The target is 30S ribosomal protein S23 from Bacteroidota.

Target sequence: MAIKNFEELEIWKEARELAKVVRELTKEGDFKTDYRFSNQMNAAAGSVMDNIAEGFDRDGNKEFIQFLYIAKGSNGELRAQSYRAYDAQFIAEEVFENLLLRTASLKYKLNRLITYLKSSEYKGNKYAERK

Starting minibinder: MTLAEYVEKLVKKFDKAEREGDVDGAAIYLYAMIDRAREMGYDTDEVNAIRSLLEHDDSLTLAEIRAQLEKFLELIQ

A model of the two together, with the target as the first chain:
């Protein structure tokens, strides 16, 4: 299946949903009054989305891989921040577990896509995504 | 929540994915269990080998992933 736009990527859609979750969490309770942490966490979530999109739009597998590594780093930062939010009692245990699952899913999919692109003979901003 | 409680919850999700023929879902749930286990002290060569297999082998069947789950569960006892 040929993907023509970054909005069609499952990893981007998942990153978008994760960013929505983070945005809503940081608007509530004591979390919203910790402005620096709230801004940091939303920035990390946005960075996952943004780097996937930018990498896709840069024509070439090598460039896409570079941006996917940056997205993977931001996803790891977001995972670490999920622990900080839980330890600060800003989020309930069920929300924390959901964030752990979402960041693990993104890491898994990012790693598999990077592996595919490294072994791929494809060129340009198209790739086949296995679902 | 303890590692055991987290793993128990995700095994139920794994079982559902397996019944539905959802290879990627099953792999993701096992991967998530592994990530949590590593964070809680099971950052061992054996656990990391399972994680690496999931990340790099694009031809794993449901049966093979189930076998890796069973191996993982033995390792974290």
């Amino acid at each position: 299946m040929a993907i023509k736009n970054f909005e069609e990527l499952e990893i981007w859609k998942e990153a978008r949903e994760l960013a929505k979750v983070v945005r809503e969490l940081t608007k509530e309770g004591d979390f919203k009054t910790d402005y620096r942490f709230s801004n940091q966490m939303n920035a990390a979530a946005g960075s996952v989305m943004d780097n996937i999109a930018e990498g896709f739009d840069r024509d070439g597998n090598k460039e896409f891989i570079q941006f996917l590594y940056i997205a993977k780093g931001s996803n790891g930062e977001l995972r670490a921040q999920s622990y900080r939010a839980y330890d600060a009692q800003f989020i309930a245990e069920e929300v924390f577990e959901n964030l752990l699952l979402r960041t693990a899913s993104l890491k898994y999919k990012l790693n598999r896509l990077i592996t595919y692109l490294k072994s791929s003979e494809y060129k340009g901003n198209k790739y086949a995504e296995r679902k | 929540m303890t590692l055991a409680e987290y793993v128990e919850k995700l095994v139920k999700k794994f079982d559902k994915a397996e019944r539905e023929g959802d290879v990627d879902g099953a792999a993701i749930y096992l991967y998530a269990m592994i990530d949590r286990a590593r964070e809680m002290g099971y950052d061992t060569d054996e656990v990391n080998a399972i994680r690496s297999l999931l990340e790099h082998d694009d031809s794993l069947t449901l049966a093979e992933i189930r076998a890796q789950l069973e191996k993982f569960l033995e390792l974290i006892q």

Every structure and outcome we discuss comes from computation, with nothing measured at the bench.

## Variant 1: Tyr31

With the starting design as our baseline, we mutate binder tyrosine 31 to valine. From helix 2, this tyrosine rests against target Ala104, Lys107 and Tyr108 and hydrogen-bonds to Asn111.

Predicted affinity falls sharply. Valine reaches only Tyr108, and binder Asp35 loses its salt bridge to target Lys107. The side chain is probably too short to span this patch.

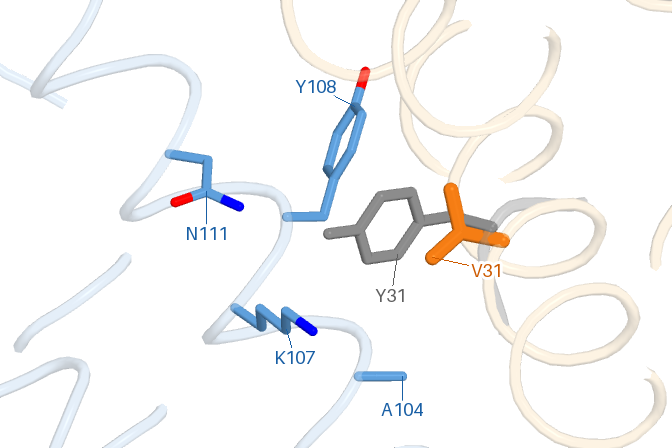
Tyrosine 31 (gray) to valine (orange), with target Ala104, Lys107, Tyr108 and Asn111 in blue. Each close-up shows one of several predicted models, with close polar atoms joined by dashes; some don't hold up in repeat predictions, and the text doesn't count them.

## Variant 2: Leu54 and Asp58

Next come leucine 54 to tyrosine, in helix 3, and aspartate 58 to asparagine, in the following loop. Leu54 makes a backbone hydrogen bond to target Arg112, while Asp58 only grazes Arg112 and Arg130.

The pair is expected to hurt badly. Tyr54 meets target Tyr108, and Arg112 contacts binder Asn58 and Asp24 but loses its backbone bonds to positions 54 and 57. The larger ring may disturb that arrangement, though neither mutation is isolated.

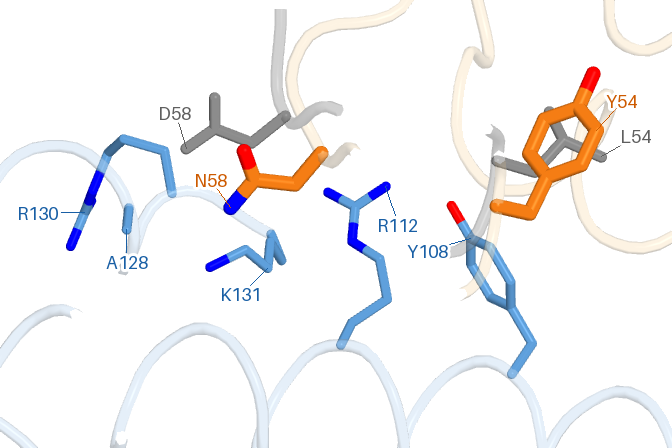
Leucine 54 to tyrosine and aspartate 58 to asparagine, with target Tyr108, Arg112 and Arg130.

## Variant 3: His56

Now take histidine 56 to asparagine, where helix 3 leans on target Thr115.

Predicted affinity holds steady, so we keep the baseline. Asparagine hydrogen-bonds to the same threonine, apparently an even trade.

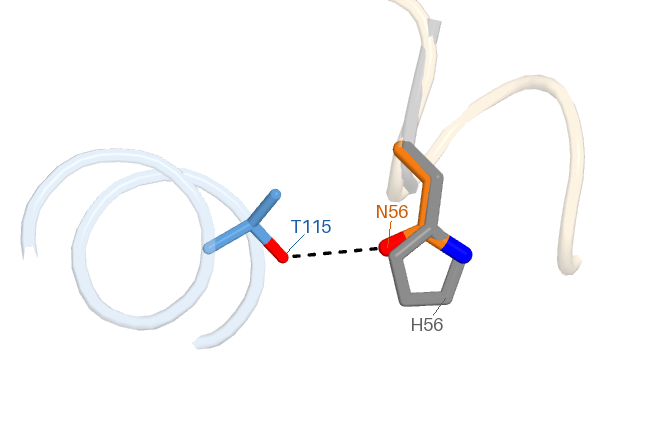
Histidine 56 to asparagine, beside target Thr115.

## Variant 4: Asp58

Aspartate 58 to serine changes the loop residue that skims target Arg112 and Arg130.

This is predicted to be harmless, with no gain to carry forward. Serine hardly reaches Arg112, and the result suggests the aspartate's charge contributes little.

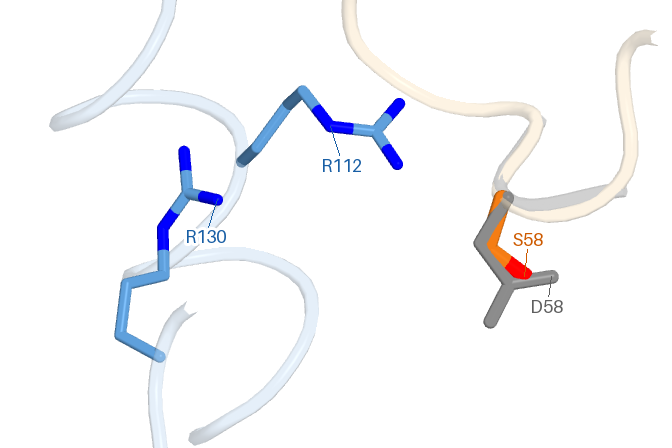
Aspartate 58 to serine, with target Arg112 and Arg130.

## Variant 5: Leu54 and Glu55

Here leucine 54 to tyrosine accompanies glutamate 55 to histidine. In the baseline, Leu54's backbone bonds to target Arg112, and Glu55 lies against target Asn111 and hydrogen-bonds to it.

We see a large fall in predicted affinity. Neither new residue keeps a stable contact, and a salt bridge from binder Asp24 to Arg112 does not compensate. Both Tyr54 variants fare poorly, which casts suspicion on the tyrosine without proving it responsible.

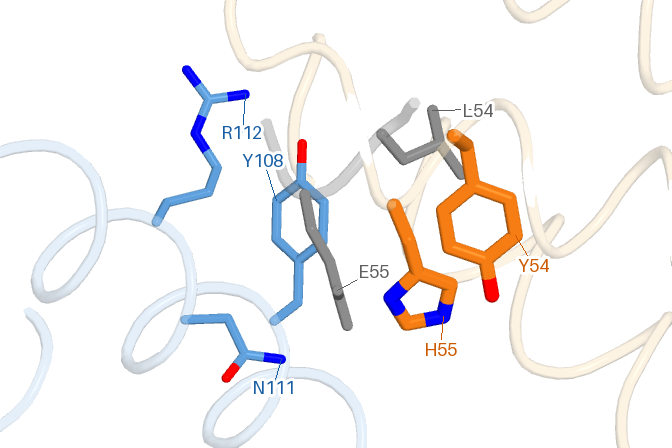
Leucine 54 to tyrosine and glutamate 55 to histidine, with target Tyr108, Asn111 and Arg112.

## Variant 6: Tyr6 and Glu55

We combine tyrosine 6 to arginine with glutamate 55 to aspartate. Tyr6, in helix 1, touches target Glu97, and Glu55 engages target Asn111.

The combination is predicted to be harmful. Arg6 forms salt bridges with target Glu93 and Glu97, and Asp55 retains Asn111, but binder Met1 and Lys9 lose hold of Glu97. Arginine may simply displace existing partners, although the shorter acid could also matter.

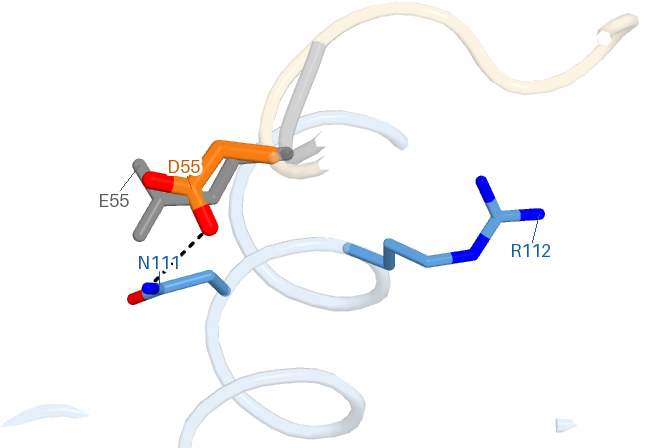
Glutamate 55 to aspartate, with target Asn111 and Arg112.

## Variant 7: Ile28

Isoleucine 28 to valine trims a helix 2 residue nestled against target Ser105 and Tyr108.

Expected binding barely moves, and the baseline stands. Valine keeps both contacts, so a slightly smaller hydrophobic group seems sufficient.

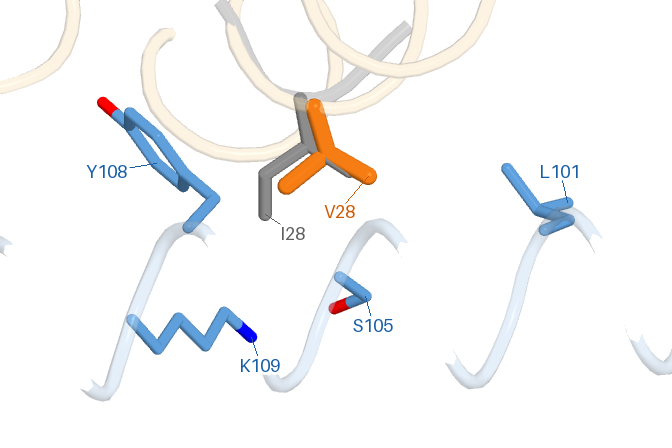
Isoleucine 28 to valine, with target Ser105 and Tyr108.

## Variant 8: Ala27 and Leu54

Consider alanine 27 to phenylalanine with leucine 54 to serine. Ala27, in helix 2, sits against target Tyr108, and Leu54 supplies its backbone bond to target Arg112.

Predicted affinity drops steeply. The binder cannot be placed reliably, so contacts offer no explanation. Crowding at 27 and lost hydrophobic support at 54 are both possible.

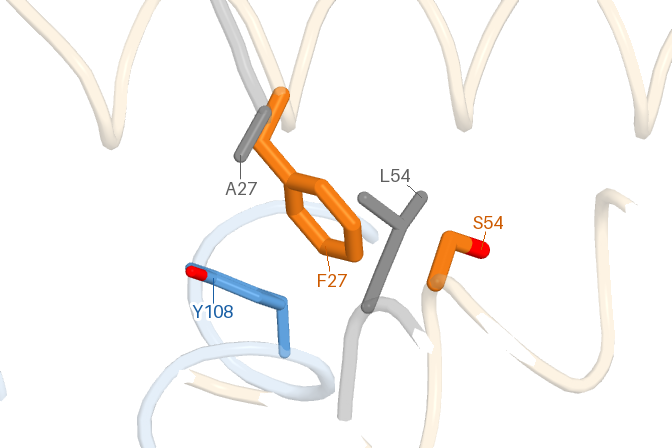
Alanine 27 to phenylalanine and leucine 54 to serine, with target Tyr108.

## Variant 9: Ile28

Isoleucine 28 to asparagine takes us back to the contact with target Ser105 and Tyr108.

This mutation is expected to hurt greatly. Asparagine touches both residues and even adds a hydrogen bond to Ser105. Since valine is tolerated, the likely cost is burying a polar amide where a hydrocarbon fits.

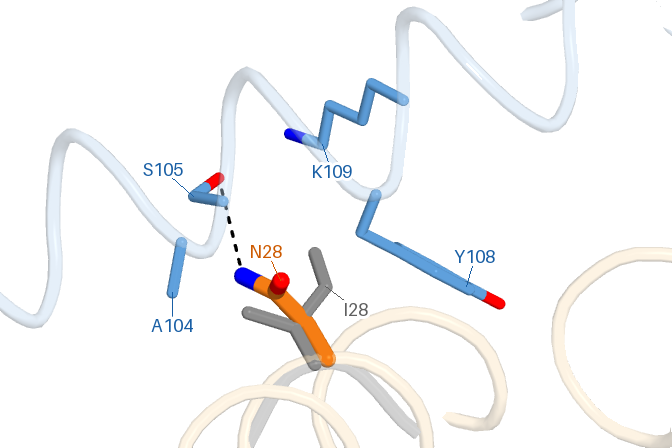
Isoleucine 28 to asparagine, with target Ser105 and Tyr108.

## Variant 10: Asp35 and Glu55

Now we pair aspartate 35 to glutamate with glutamate 55 to lysine. Asp35, in helix 2, forms a salt bridge with target Lys107, while Glu55 bonds to target Asn111.

Predicted affinity falls. Glu35 keeps the bridge and adds packing against Lys107, but Lys55 loses the hydrogen bond and approaches target Lys72. That meeting of positive charges makes Lys55 the likelier cause.

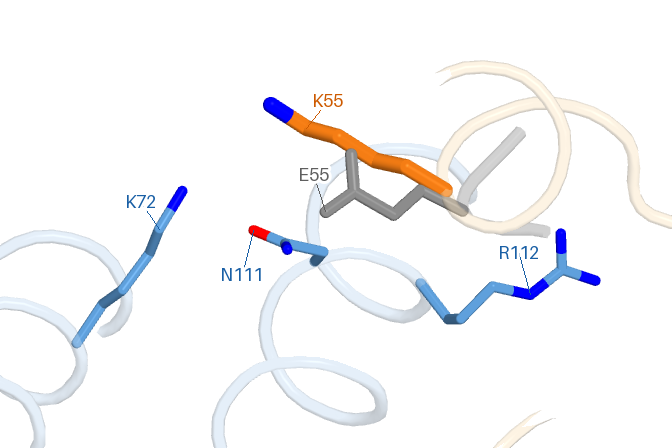
Glutamate 55 to lysine, with target Lys72, Asn111 and Arg112.

## Variant 11: Asp58

Aspartate 58 to tyrosine puts a ring where the loop lightly brushes target Arg112 and Arg130.

The change is predicted to be harmful. Tyr58 makes a backbone hydrogen bond to Arg112 and rests on target Thr115, so the contacts do not explain the loss.

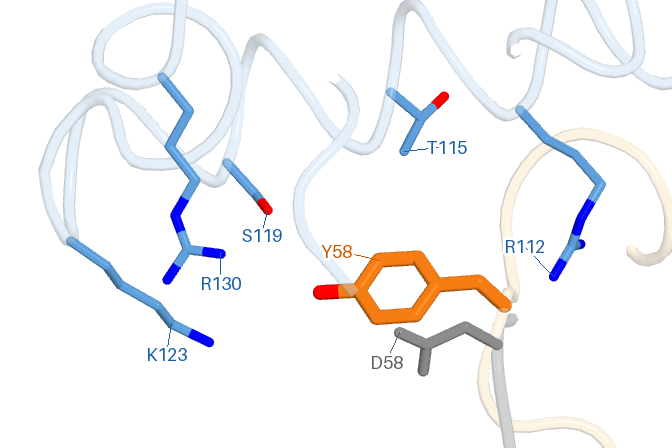
Aspartate 58 to tyrosine, with target Arg112, Thr115 and Arg130.

## Variant 12: Ala32 and Asp57

This variant carries alanine 32 to leucine and aspartate 57 to tyrosine. Ala32, in helix 2, just reaches target Leu101 and Ala104; the loop backbone at Asp57 bonds to target Arg112.

Together they are expected to hurt severely. No dependable binding arrangement emerges. Added bulk might obstruct the fit, but we cannot say at which position.

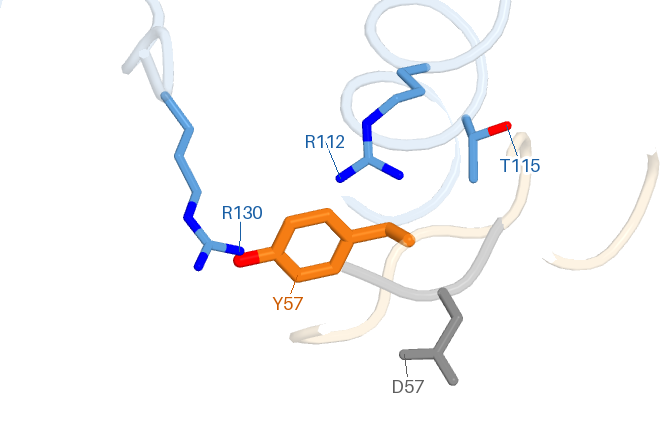
Aspartate 57 to tyrosine, overlaid on the baseline pose, with target Arg112, Thr115 and Arg130.

## Variant 13: Tyr31

Tyrosine 31 to leucine replaces the side chain spanning target Ala104, Lys107, Tyr108 and Asn111.

Predicted affinity plunges. Leucine retains only Tyr108, the binder shifts, and its Asp35 and Arg36 lose their bonds to target Lys107 and Tyr83. As with valine, hydrophobicity seems unable to replace tyrosine's reach and hydroxyl.

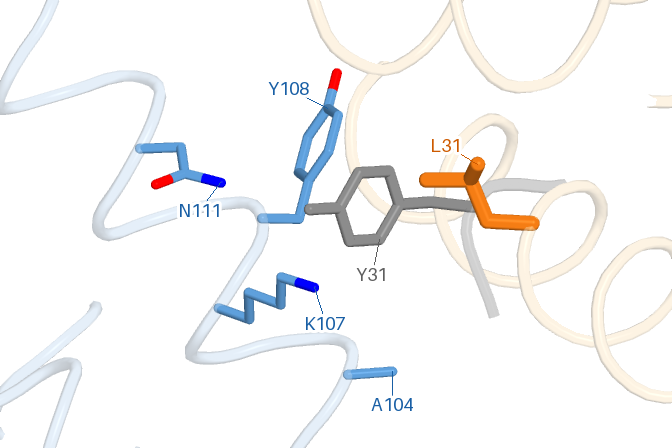
Tyrosine 31 to leucine, with target Ala104, Lys107, Tyr108 and Asn111.

## Variant 14: Asp58

Aspartate 58 to leucine revisits the loop's glancing contact with target Arg112 and Arg130.

Predicted affinity rises, and this becomes the baseline. Leucine settles against target Arg112, Thr115 and Tyr116, while binder Asp24 and Glu55 gain hydrogen bonds to target Tyr108 and Thr115, respectively. With serine neutral and tyrosine unfavorable, this patch appears to reward a medium-sized aliphatic group.

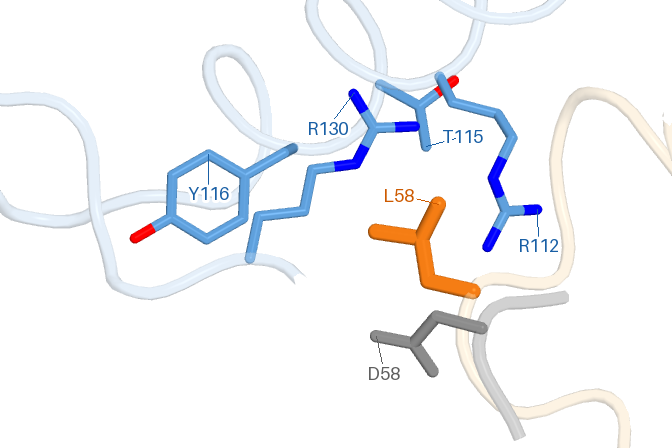
Aspartate 58 to leucine, with target Arg112, Thr115 and Tyr116.

## Variant 15: Lys9

With Leu58 in place, lysine 9 to glutamate reverses a helix 1 charge that pairs with target Glu97.

The reversal is predicted to be harmless, though we do not keep it. Glu9 has no lasting target contact, but binder Arg36 now pairs with Glu97, perhaps compensating.

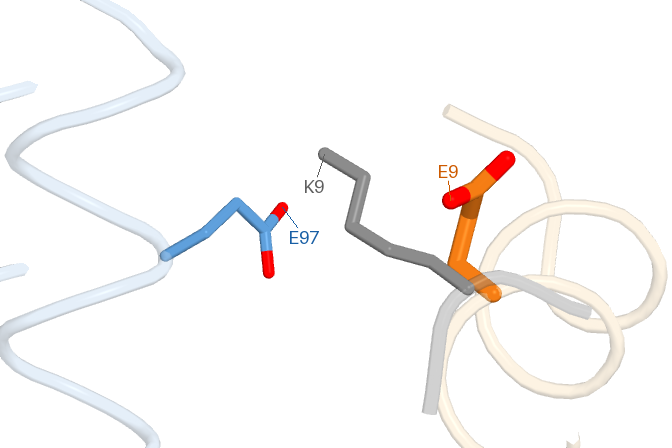
Lysine 9 to glutamate, with target Glu97.

## Variant 16: Ala27 and Asp35

In helix 2, alanine 27 to glycine joins aspartate 35 to glutamate. Ala27 touches target Tyr108, and Asp35 pairs with target Lys107.

This is expected to help, and both mutations enter the baseline. Gly27 scarcely meets Tyr108, and binder Asp24 loses its bond there, while Glu35 adds packing to its salt bridge. The longer acid plausibly fits Lys107 better, a benefit Lys55 may have masked in variant 10, but neither mutation is tested alone.

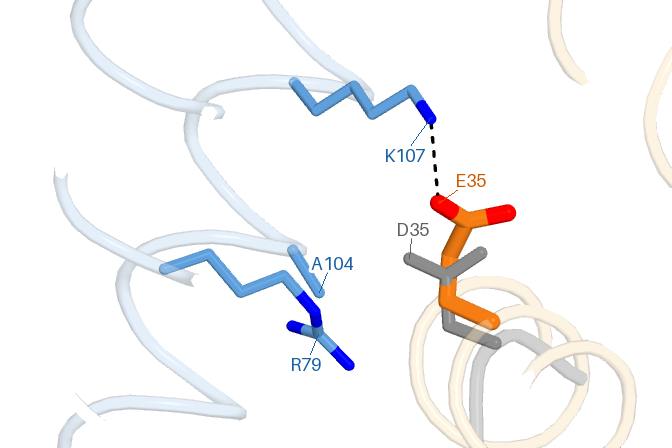
Aspartate 35 to glutamate, with target Arg79, Ala104 and Lys107.

## Variant 17: Arg51 and Lys71

Next are arginine 51 to lysine and lysine 71 to arginine. Arg51, in helix 3, lies near the similarly charged target Lys107; Lys71, in helix 4, has no consistent target partner.

Predicted affinity is essentially unchanged, as is our baseline. Lys51 remains near Lys107 and Arg71 stays unengaged, so preserving the charges presumably leaves little to alter.

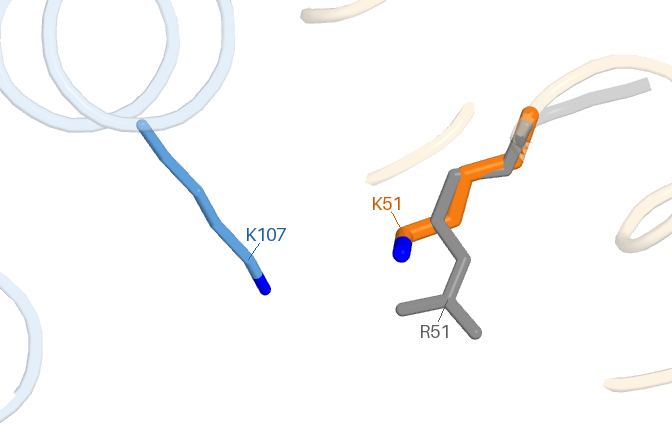
Arginine 51 to lysine, with target Lys107.

## Variant 18: Arg36 and Glu39

We turn to arginine 36 to isoleucine and glutamate 39 to glutamine, in helix 2. Both original residues touch and hydrogen-bond to target Tyr83. Arg36 also contacts target Leu100, and Glu39 pairs with target Arg79.

The pair is expected neither to help nor to hurt, and is left behind. The polar bonds disappear, but Ile36 still meets Leu100 and Gln39 meets Tyr83. Packing may be enough here.

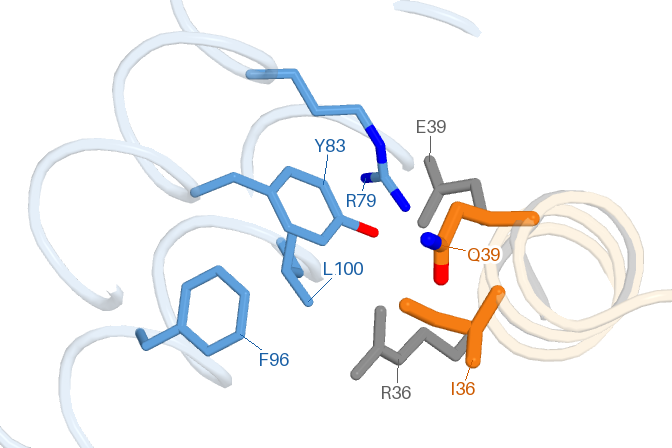
Arginine 36 to isoleucine and glutamate 39 to glutamine, with target Arg79, Tyr83 and Leu100.

## Variant 19: Arg51 and Leu54

Arginine 51 to lysine returns, alongside leucine 54 to aspartate. Arg51 neighbors target Lys107, and Leu54's backbone holds target Arg112.

These are predicted to be very harmful. Lys51 leaves Lys107, and Asp54 bonds to target Asn111 instead of Arg112, while binder Tyr31 loses its own bond to Asn111. Lys51 is tolerated in variant 17, so aspartate probably drives the disruption.

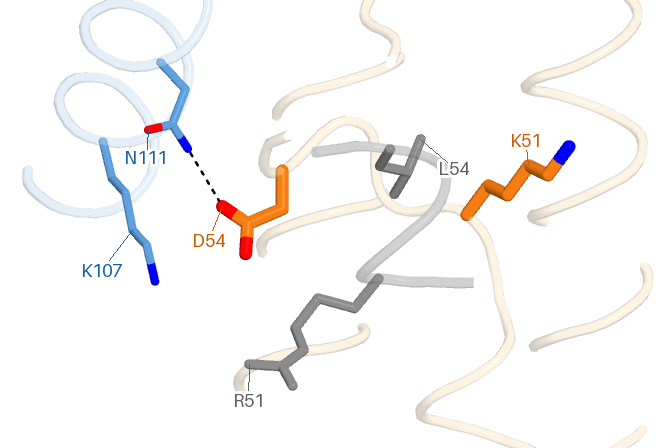
Arginine 51 to lysine and leucine 54 to aspartate, with the baseline overlaid on the new pose, beside target Lys107 and Asn111.

## What the target wants

The best design is variant 16, with predicted binding far better than the start and a confidently modelled interface. It carries alanine 27 to glycine, aspartate 35 to glutamate and aspartate 58 to leucine.

Final sequence: MTLAEYVEKLVKKFDKAEREGDVDGAGIYLYAMIERAREMGYDTDEVNAIRSLLEHDLSLTLAEIRAQLEKFLELIQ

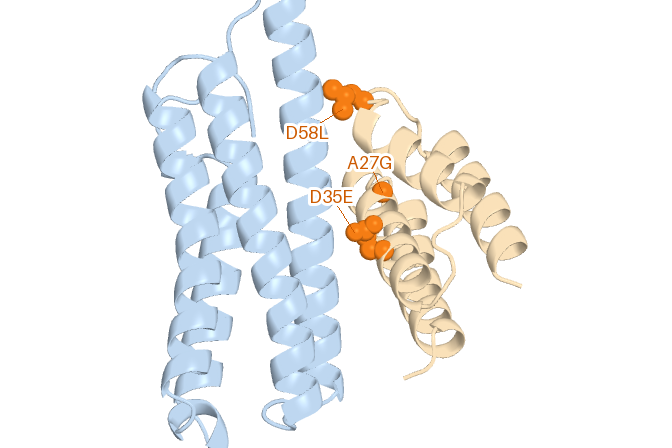
The final complex, with the target pale blue, the binder pale orange and side chains that differ from the start as orange spheres.

On binder helix 2, the predictions favor tyrosine at 31, spanning target Ala104, Lys107, Tyr108 and Asn111, and isoleucine or valine at 28, against target Ser105 and Tyr108. They also favor glycine at 27 together with glutamate at 35, which engages target Lys107. Further along, they favor keeping binder Leu54 and Glu55, preserving the backbone bonds to target Arg112, and placing leucine at 58 against target Arg112, Thr115 and Tyr116. The charges at binder positions 9, 36 and 39 appear more negotiable.

They argue against smaller aliphatic residues at 31, a polar amide at 28 and tyrosine at 58. Less certainly, because those mutations come in pairs, they discourage replacing Leu54, putting positive charge at 55, or adding bulk at 27, 32 or 57. Throughout, a side chain's fit is a better guide to predicted affinity than an extra hydrogen bond or salt bridge.